Client: My target is a bacterial nucleotide modification associated domain-containing protein: MKNETQNAPHSPAVAVLCVRDDSIYKSMPECDCYDAARDARSYRGSLPVVAHPPCRLWGNLYKFARAENPDAERALGVWCAGRVQALGGVLEHPAGSKLWPAAGLPYPGERDEFGGWTLAMPQYWLGHLAEKATWFYIVGIGPRDLPPVDLVLGEPSHVVGNAHGKRRADPTYKPTITKSAREATPPRLARWLVDLARQCRKGGEA

The starting nanobody is: DVQLQASGGGSVQAGGSLRLSCVASQNIISFYVTGWYRQVPGSQRERVALISVRMTKVAGSVEGRFTISRDNAKNSIYLQMNNLKPEDSAVYYCRAPESPAYWGQGTQVTVSS

The two are predicted to dock like this:
């Protein structure tokens, strides 16, 4: 009695929504990736979700952001939140994102009717060069079940976007992270999010 | 916004002990990592101790002397400081990393030789 489907080492375990074309998730065999060419709204499966919806229309300066189709881009964020609510998983956005009030997501310290909650944590401990204050909306596991994070007492080597006016000779000076490096998902963060989402599986299977 | 209030500072002789307390206005477990920082006037703030739901870490300069702990039911974190040394004198702050830029007053610890 052989089950060839159980022997397939590359069966997806997580759907990753709104990934970049050069995303590290595409090199991860357990990830079923949805980029711009493979519209995230086309996802109809039952896998738990890691979602990175565009954030430029959800920040404090959202009125100055440019998008070719702003209504569709905003709706994508809300749709991703709904997939996490239905299937379990995690949605990653900058801390303070206006997606939270728009989608009715629980602020840090709250819970919603799906048992969802928001973790506030900088990406620094997961490999980012800067603090990068981040909110993770999570459905399907509690805080005690999160994958471990190695605590590091050192400071980040870079700052995000806030030119601090310090001169290079100042011993507290830190260079500003490039936009490309700021937006890239660090390998440790990607692994952590996939491991987290796998634990969020719904449907009663162990 | 989460509000974090540090207290428990004071003056002690070298070799003494103090216990700092920090109370959060909302559920601290949603801040996976919280901790204690300290600052001597004219220096940068440094991370002294961090705690997550799974583990703790303290700076090497205070290892074996300082212990960080957490009471989720009381929305509090604590820093037990034993065998205090004059170089531990500083203003101590508690913070979640996602907190606003304003650090508040902190709590002063002064260790006399």
């Amino acid at each position: 009695m052989k089950n060839e489907t159980q022997n397939a080492p590359h069966s997806p375990a997580v759907a990753v929504l709104c990934v970049r074309d050069d995303s590290i998730y595409k090199s991860m065999p357990e990830c079923d990736c949805y980029d711009a060419a493979r519209d995230a709204r086309s996802y109809r499966g039952s896998l738990p979700v890691v979602a990175h919806p565009p954030c430029r229309l959800w920040g404090n300066l959202y009125k100055f952001a440019r998008a070719e189709n702003p209504d569709a881009e905003r709706a994508l964020g809300v749709w991703c939140a709904g997939r996490v609510q239905a299937l379990g998983g995690v949605l990653e956005h900058p801390a303070g994102s206006k997606l939270w009030p728009a989608a009715g997501l629980p602020y840090p310290g709250e819970r919603d009717e799906f048992g969802g909650w928001t973790l506030a944590m900088p990406q620094y401990w997961l490999g980012h060069l800067a603090e990068k204050a981040t909110w993770f909306y999570i459905v399907g596991i509690g805080p005690r079940d999160l994958p471990p994070v190695d605590l590091v007492l050192g400071e980040p080597s870079h700052v995000v976007g806030n030119a601090h006016g310090k001169r290079r000779a100042d011993p507290t000076y830190k260079p500003t992270i490039t936009k490309s490096a700021r937006e890239a998902t660090p390998p440790r963060l990607a692994r952590w999010l996939v491991d987290l989402a796998r634990q969020c599986r719904k449907g009663g299977e162990a | 916004d989460v509000q974090l209030q540090a207290s428990g500072g004071g003056s002690v002789q070298a070799g003494g002990s103090l216990r700092l307390s920090c109370v959060a206005s909302q559920n601290i477990i949603s801040f996976y990592v919280t901790g204690w920082y300290r600052q001597v006037p004219g220096s940068q703030r440094e991370r002294v101790a961090l705690i997550s739901v799974r583990m703790t870490k303290v700076a090497g300069s205070v290892e074996g002397r300082f212990t960080i702990s957490r009471d989720n039911a009381k929305n509090s974190i604590y820093l037990q400081m034993n065998n205090l040394k004059p170089e531990d004198s500083a203003v101590y702050y508690c913070r979640a990393p996602e907190s606003p830029a304003y650090w508040g007053q902190g709590t002063q610890v002064t260790v006399s030789s």

How does it sit?

Consultant: All structures and binding effects here are computed, with no experiment behind them. Numbering runs sequentially along each chain, not by an antibody scheme.

In the binder's CDR2, Leu50, Ser52, Met55 and Lys57 gather around the target's Leu151, with Leu50 also against Trp125 and Leu153. In CDR1, Tyr32 meets the target's Leu119 and Leu146, and Val33 its Trp125 and Leu151. Framework Arg47 forms a salt bridge with target Glu131, and Glu98 in CDR3 rests by target Ala120.

Client: What about a binder mutant with alanine in place of Leu50, arginine in place of Ile51 and tyrosine in place of Pro97?

Consultant: It underperforms in silico. Alanine probably cannot cover the nonpolar patch under Leu50, but no reliable pose emerges, and the substitutions cannot be judged separately.

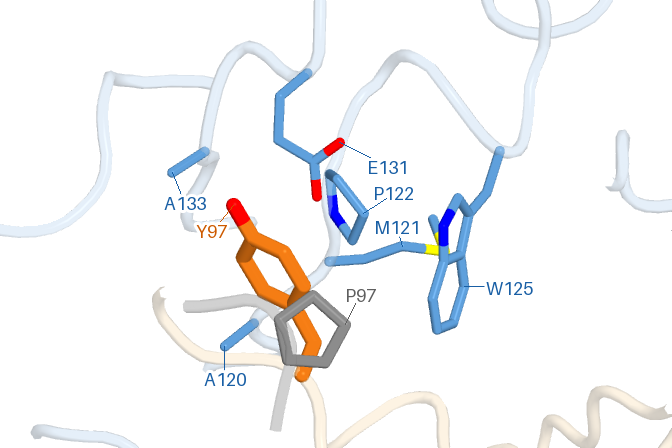
Tyrosine in place of Pro97 near target Ala120, Met121 and Pro122, with the old side chain gray, the new one orange and the target blue. Each close-up shows one of several predicted models, with close polar atoms joined by dashes; only those that persist from model to model count as bonds in the text.

Client: And tyrosine in place of Ser30, lysine in place of Arg54 and phenylalanine in place of Lys57?

Consultant: The predicted effect is strongly negative, and the pose is uncertain. Arg54 and Lys57 originally hydrogen-bond to the target backbone at Leu146 and Leu151, respectively. Disturbing those bonds may contribute.

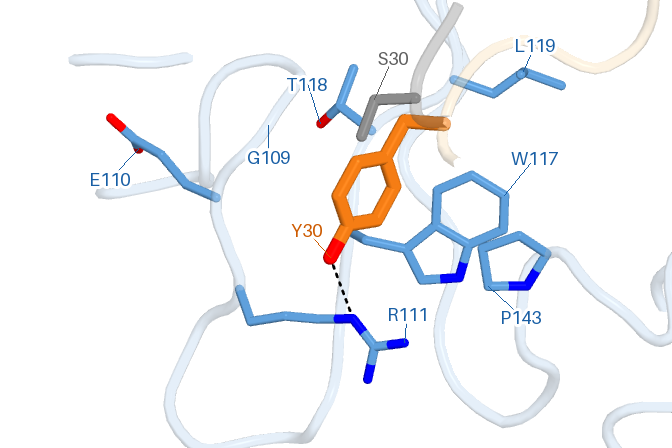
Tyrosine in place of Ser30, near target Gly109, Arg111 and Trp117.

Client: Phenylalanine in place of Leu50, alone?

Consultant: That is predicted to weaken binding greatly. The mutant cannot be placed with confidence, so I can only infer that the rigid ring fits poorly among the target's Trp125, Leu151 and Leu153.

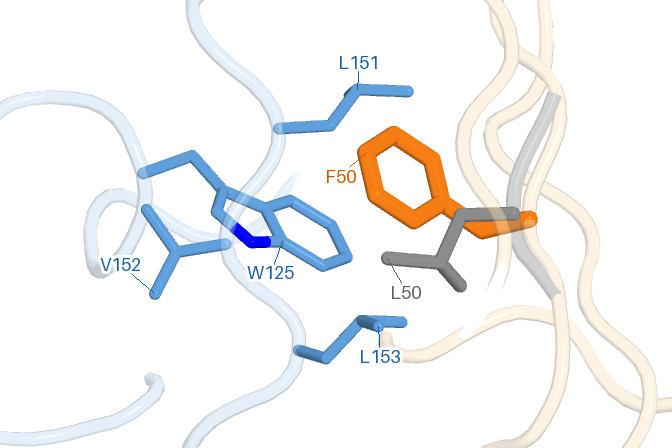
Phenylalanine in place of Leu50, laid onto the earlier pose beside target Trp125, Leu151 and Leu153.

Client: Isoleucine in place of Ser52?

Consultant: This mutant far outperforms the start in silico and becomes the parent sequence. Serine touches target Leu151, while isoleucine also reaches Met121, plausibly burying more nonpolar surface. The pose shifts, and binder Lys57 trades its backbone hydrogen bond for a salt bridge with target Asp150.

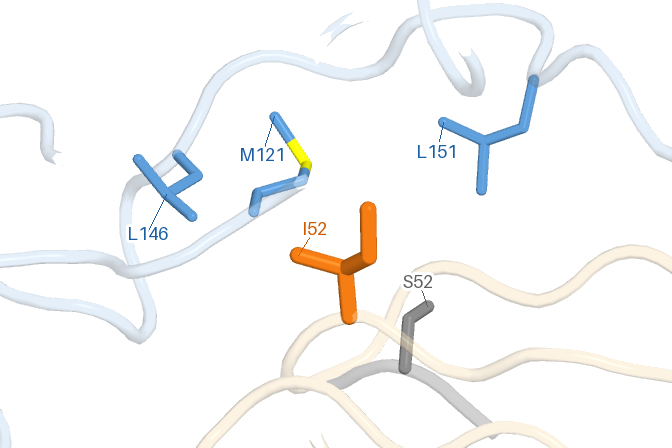
Isoleucine in place of Ser52, near target Met121, Leu146 and Leu151.

Client: Serine in place of Met55?

Consultant: It is computed to be unfavorable. Methionine lies against the target's Pro148 and Val149; serine hydrogen-bonds to the Val149 backbone but leaves Pro148. The Asp150 salt bridge and binder Ile52's contact with Met121 also go, perhaps outweighing the new bond.

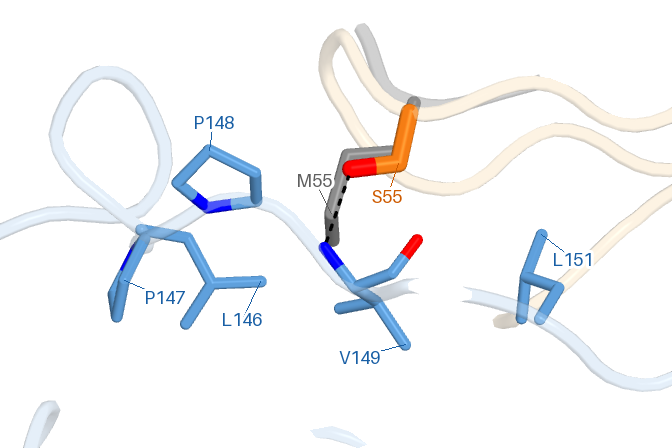
Serine in place of Met55, near target Pro148 and Val149.

Client: Valine in place of Ala59?

Consultant: The mutant is expected to be a weaker binder. Either side chain at this CDR2 position only grazes target Leu153, so the contacts offer no clear explanation.

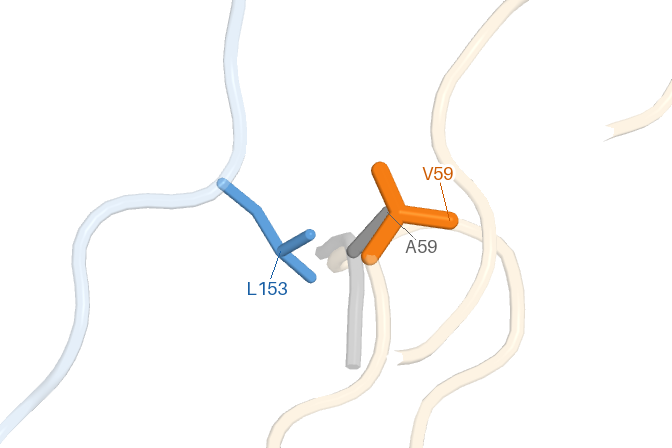
Valine in place of Ala59, beside target Leu153.

Client: How about leucine in place of Ser30, phenylalanine in place of Tyr32 and isoleucine in place of Arg54?

Consultant: The predicted effect is negative. In the parent sequence, Tyr32 lies on the target's Trp117 and Pro143, whereas phenylalanine meets Pro108 and Ala120. Binder Leu30 finds no lasting partner and Ile54 merely brushes target Arg144, so both seem to add nonpolar surface that goes unused.

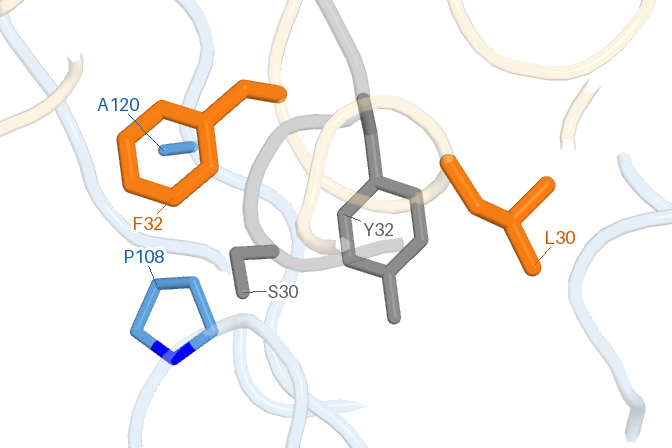
Phenylalanine in place of Tyr32 and leucine in place of Ser30, with target Pro108 and Ala120 and the old binder laid onto the new pose.

Client: Proline in place of Tyr32, serine in place of Ile52 and asparagine in place of Val53?

Consultant: That underperforms badly in silico, with no dependable pose. It undoes the isoleucine that reaches target Met121, a likely cost, but also replaces two residues touching target Pro143, so blame remains open.

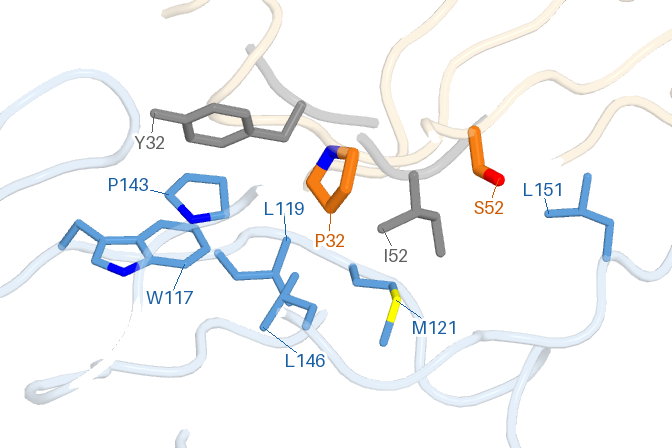
Proline in place of Tyr32 and serine in place of Ile52, near target Trp117, Met121, Pro143 and Leu151.

Client: Glutamate in place of Leu50, serine in place of Thr56 and isoleucine in place of Val58?

Consultant: Together they are computed to be very unfavorable. Glutamate hydrogen-bonds to target Trp125 but loses Leu151, while binder positions 56 and 58 stay marginal. Burying a charge among nonpolar residues probably costs more than the bond returns.

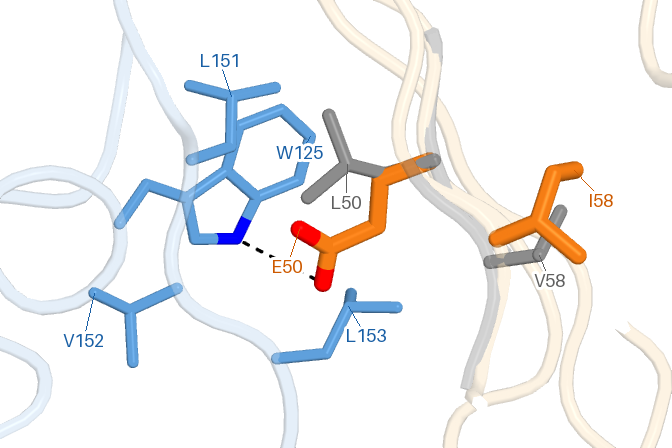
Glutamate in place of Leu50 and isoleucine in place of Val58, near target Trp125, Leu151 and Leu153.

Client: Isoleucine in place of Met55?

Consultant: The predicted effect is about neutral, and the parent sequence stays. The new side chain keeps target Val149 and exchanges Pro148 for Leu151. Binder Ile52 loses its packing while Ser30 and Phe31 gain some, which may balance out.

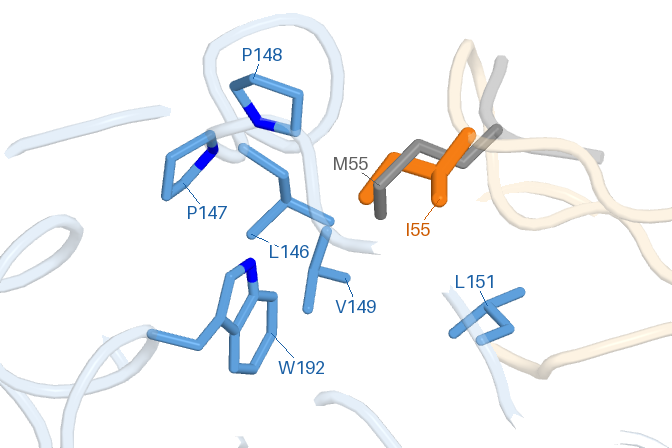
Isoleucine in place of Met55, near target Pro148, Val149 and Leu151.

Client: Isoleucine in place of Tyr32?

Consultant: Predicted binding is essentially unchanged, and the substitution is not kept. Isoleucine gives up the target's Trp117 and Pro143, but the binder's Phe31 picks up Gly109 and Pro143, possibly compensating.

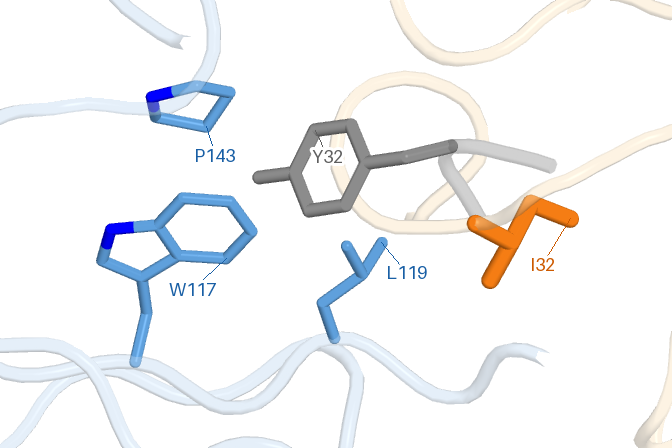
Isoleucine in place of Tyr32, near target Trp117, Leu119 and Pro143.

Client: What does isoleucine in place of Leu50 do?

Consultant: It is predicted to weaken binding. Both isomers touch the same target residues, but elsewhere the binder's Tyr32, Gln44 and Pro97 lose contacts as Phe31 gains others. Branching nearer the backbone may alter how the binder seats.

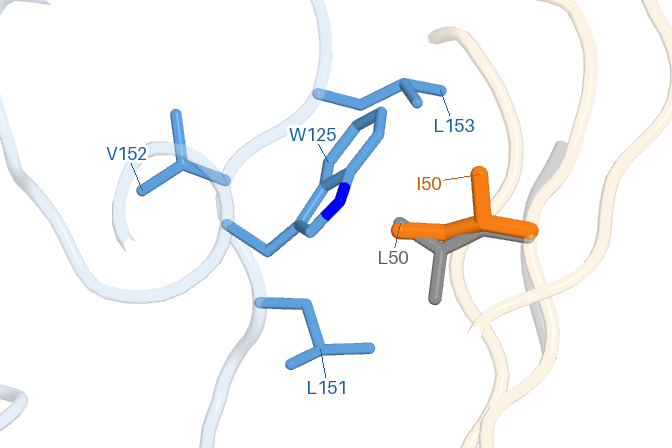
Isoleucine in place of Leu50, near target Trp125, Leu151 and Leu153.

Client: Histidine in place of Tyr32, threonine in place of Leu50 and leucine in place of Ile52?

Consultant: This mutant underperforms the parent sequence in silico. Histidine keeps tyrosine's partners and Leu52 adds target Leu119, but Thr50 loses target Leu151. The smaller, more polar threonine is a plausible cause, though it is not isolated.

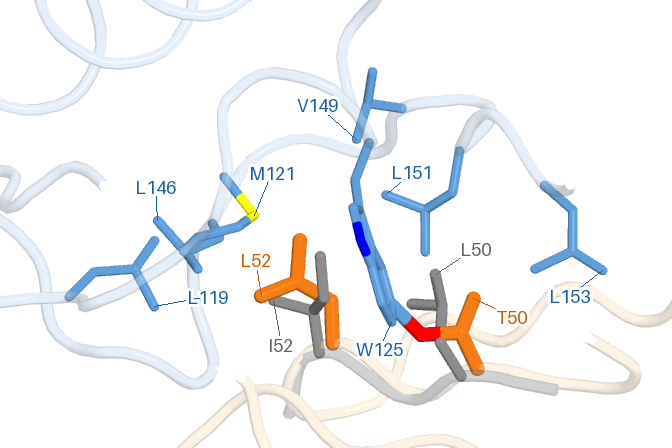
Leucine in place of Ile52 and threonine in place of Leu50, near target Leu119, Met121, Trp125 and Leu151.

Client: Aspartate in place of Tyr32?

Consultant: A weaker binder is expected. Aspartate hardly reaches the target's Trp117 and Pro143. Isoleucine loses those contacts without a penalty, so the cost here may come from the charge, or from binder Phe31 not compensating.

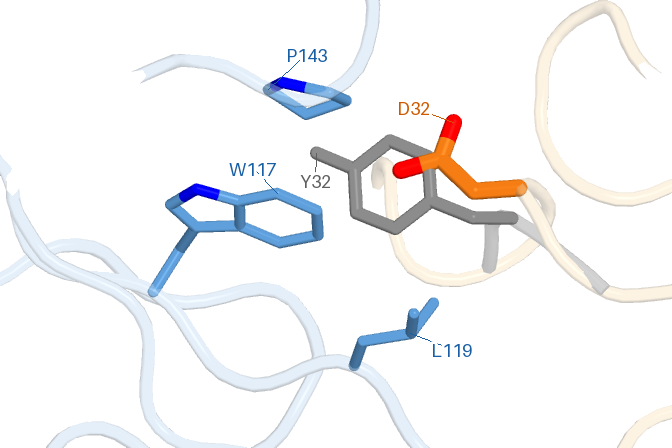
Aspartate in place of Tyr32, near target Trp117, Leu119 and Pro143.

Client: Tyrosine in place of Ser30, proline in place of Tyr32 and tryptophan in place of Val53?

Consultant: The predicted effect is positive, and this becomes the parent sequence. Where serine only skims target Gly109, Tyr30 lies against Gly109 and Arg111 and hydrogen-bonds to the latter. Pro32 keeps the target's Trp117 and Pro143 and adds Leu119. Trp53 extends valine's contact with Pro143 to target Arg144. Aromatic rings often sit well against arginine, which may help, but no single substitution can take the credit.

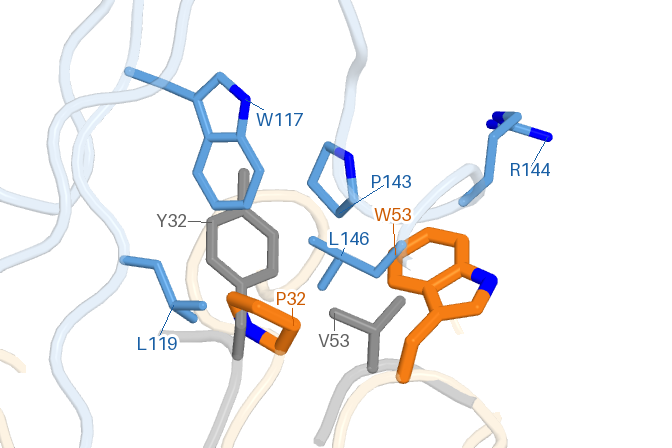
Proline in place of Tyr32 and tryptophan in place of Val53, near target Trp117, Leu119, Pro143 and Arg144.

Client: Alanine in place of Pro97?

Consultant: That is computed to be unfavorable. This CDR3 proline rests on the target's Ala120 and Met121, whereas alanine holds no consistent contact, and neighboring Glu98 changes partners. The ring probably supplies both packing and loop rigidity.

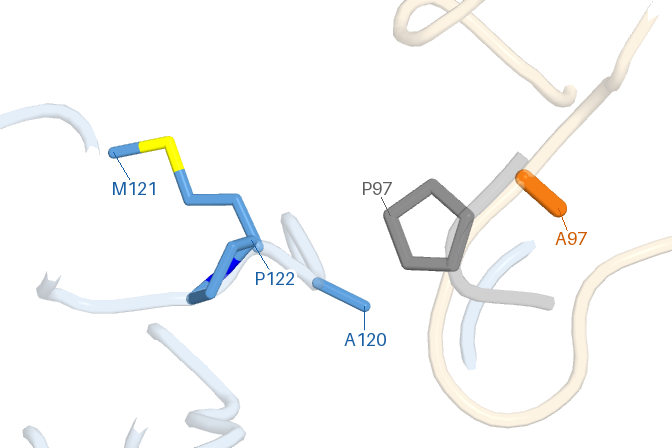
Alanine in place of Pro97, near target Ala120, Met121 and Pro122.

Client: Which design comes out best?

Consultant: The one carrying Tyr30, Pro32, Ile52 and Trp53: DVQLQASGGGSVQAGGSLRLSCVASQNIIYFPVTGWYRQVPGSQRERVALIIWRMTKVAGSVEGRFTISRDNAKNSIYLQMNNLKPEDSAVYYCRAPESPAYWGQGTQVTVSS

It is expected to be a much stronger binder than the start, though its interface is predicted with only moderate confidence.

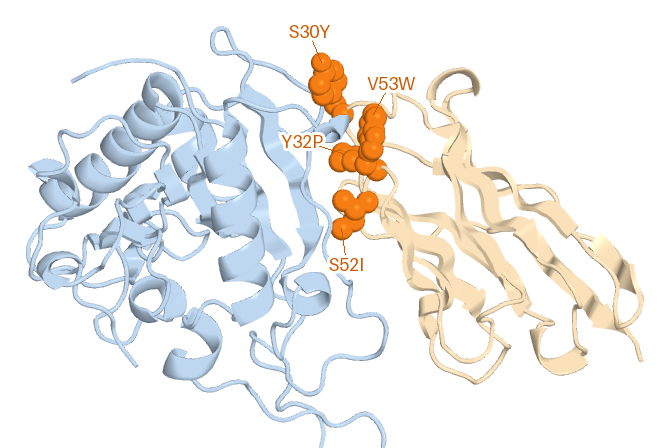
The whole final complex, with the target pale blue, the binder pale orange and side chains that differ from the start as orange spheres.

Client: So what does this target want from a binder?

Consultant: The predictions favor a closely fitted nonpolar core in CDR2: Leu50 against the target's Trp125 and Leu153, Ile52 against its Met121 and Leu151, and methionine or isoleucine at 55 beside its Val149. Around that core, binder Pro97 covers target Ala120 and Met121, and Arg47 and Lys57 pair with target Glu131 and Asp150, although neither basic residue is varied alone. The binder's Tyr30, Pro32 and Trp53 are favored as a set, with the aromatic rings reaching target arginines. Context matters, since Tyr30 and Pro32 each also appear in a mutant that fares much worse.

The predictions argue against aspartate at binder position 32, serine at 52 or 55, valine at 59 and alanine at 97. Above all, they favor leaving Leu50 alone: every mutant that replaces it underperforms in silico, even with a side chain as similar as isoleucine.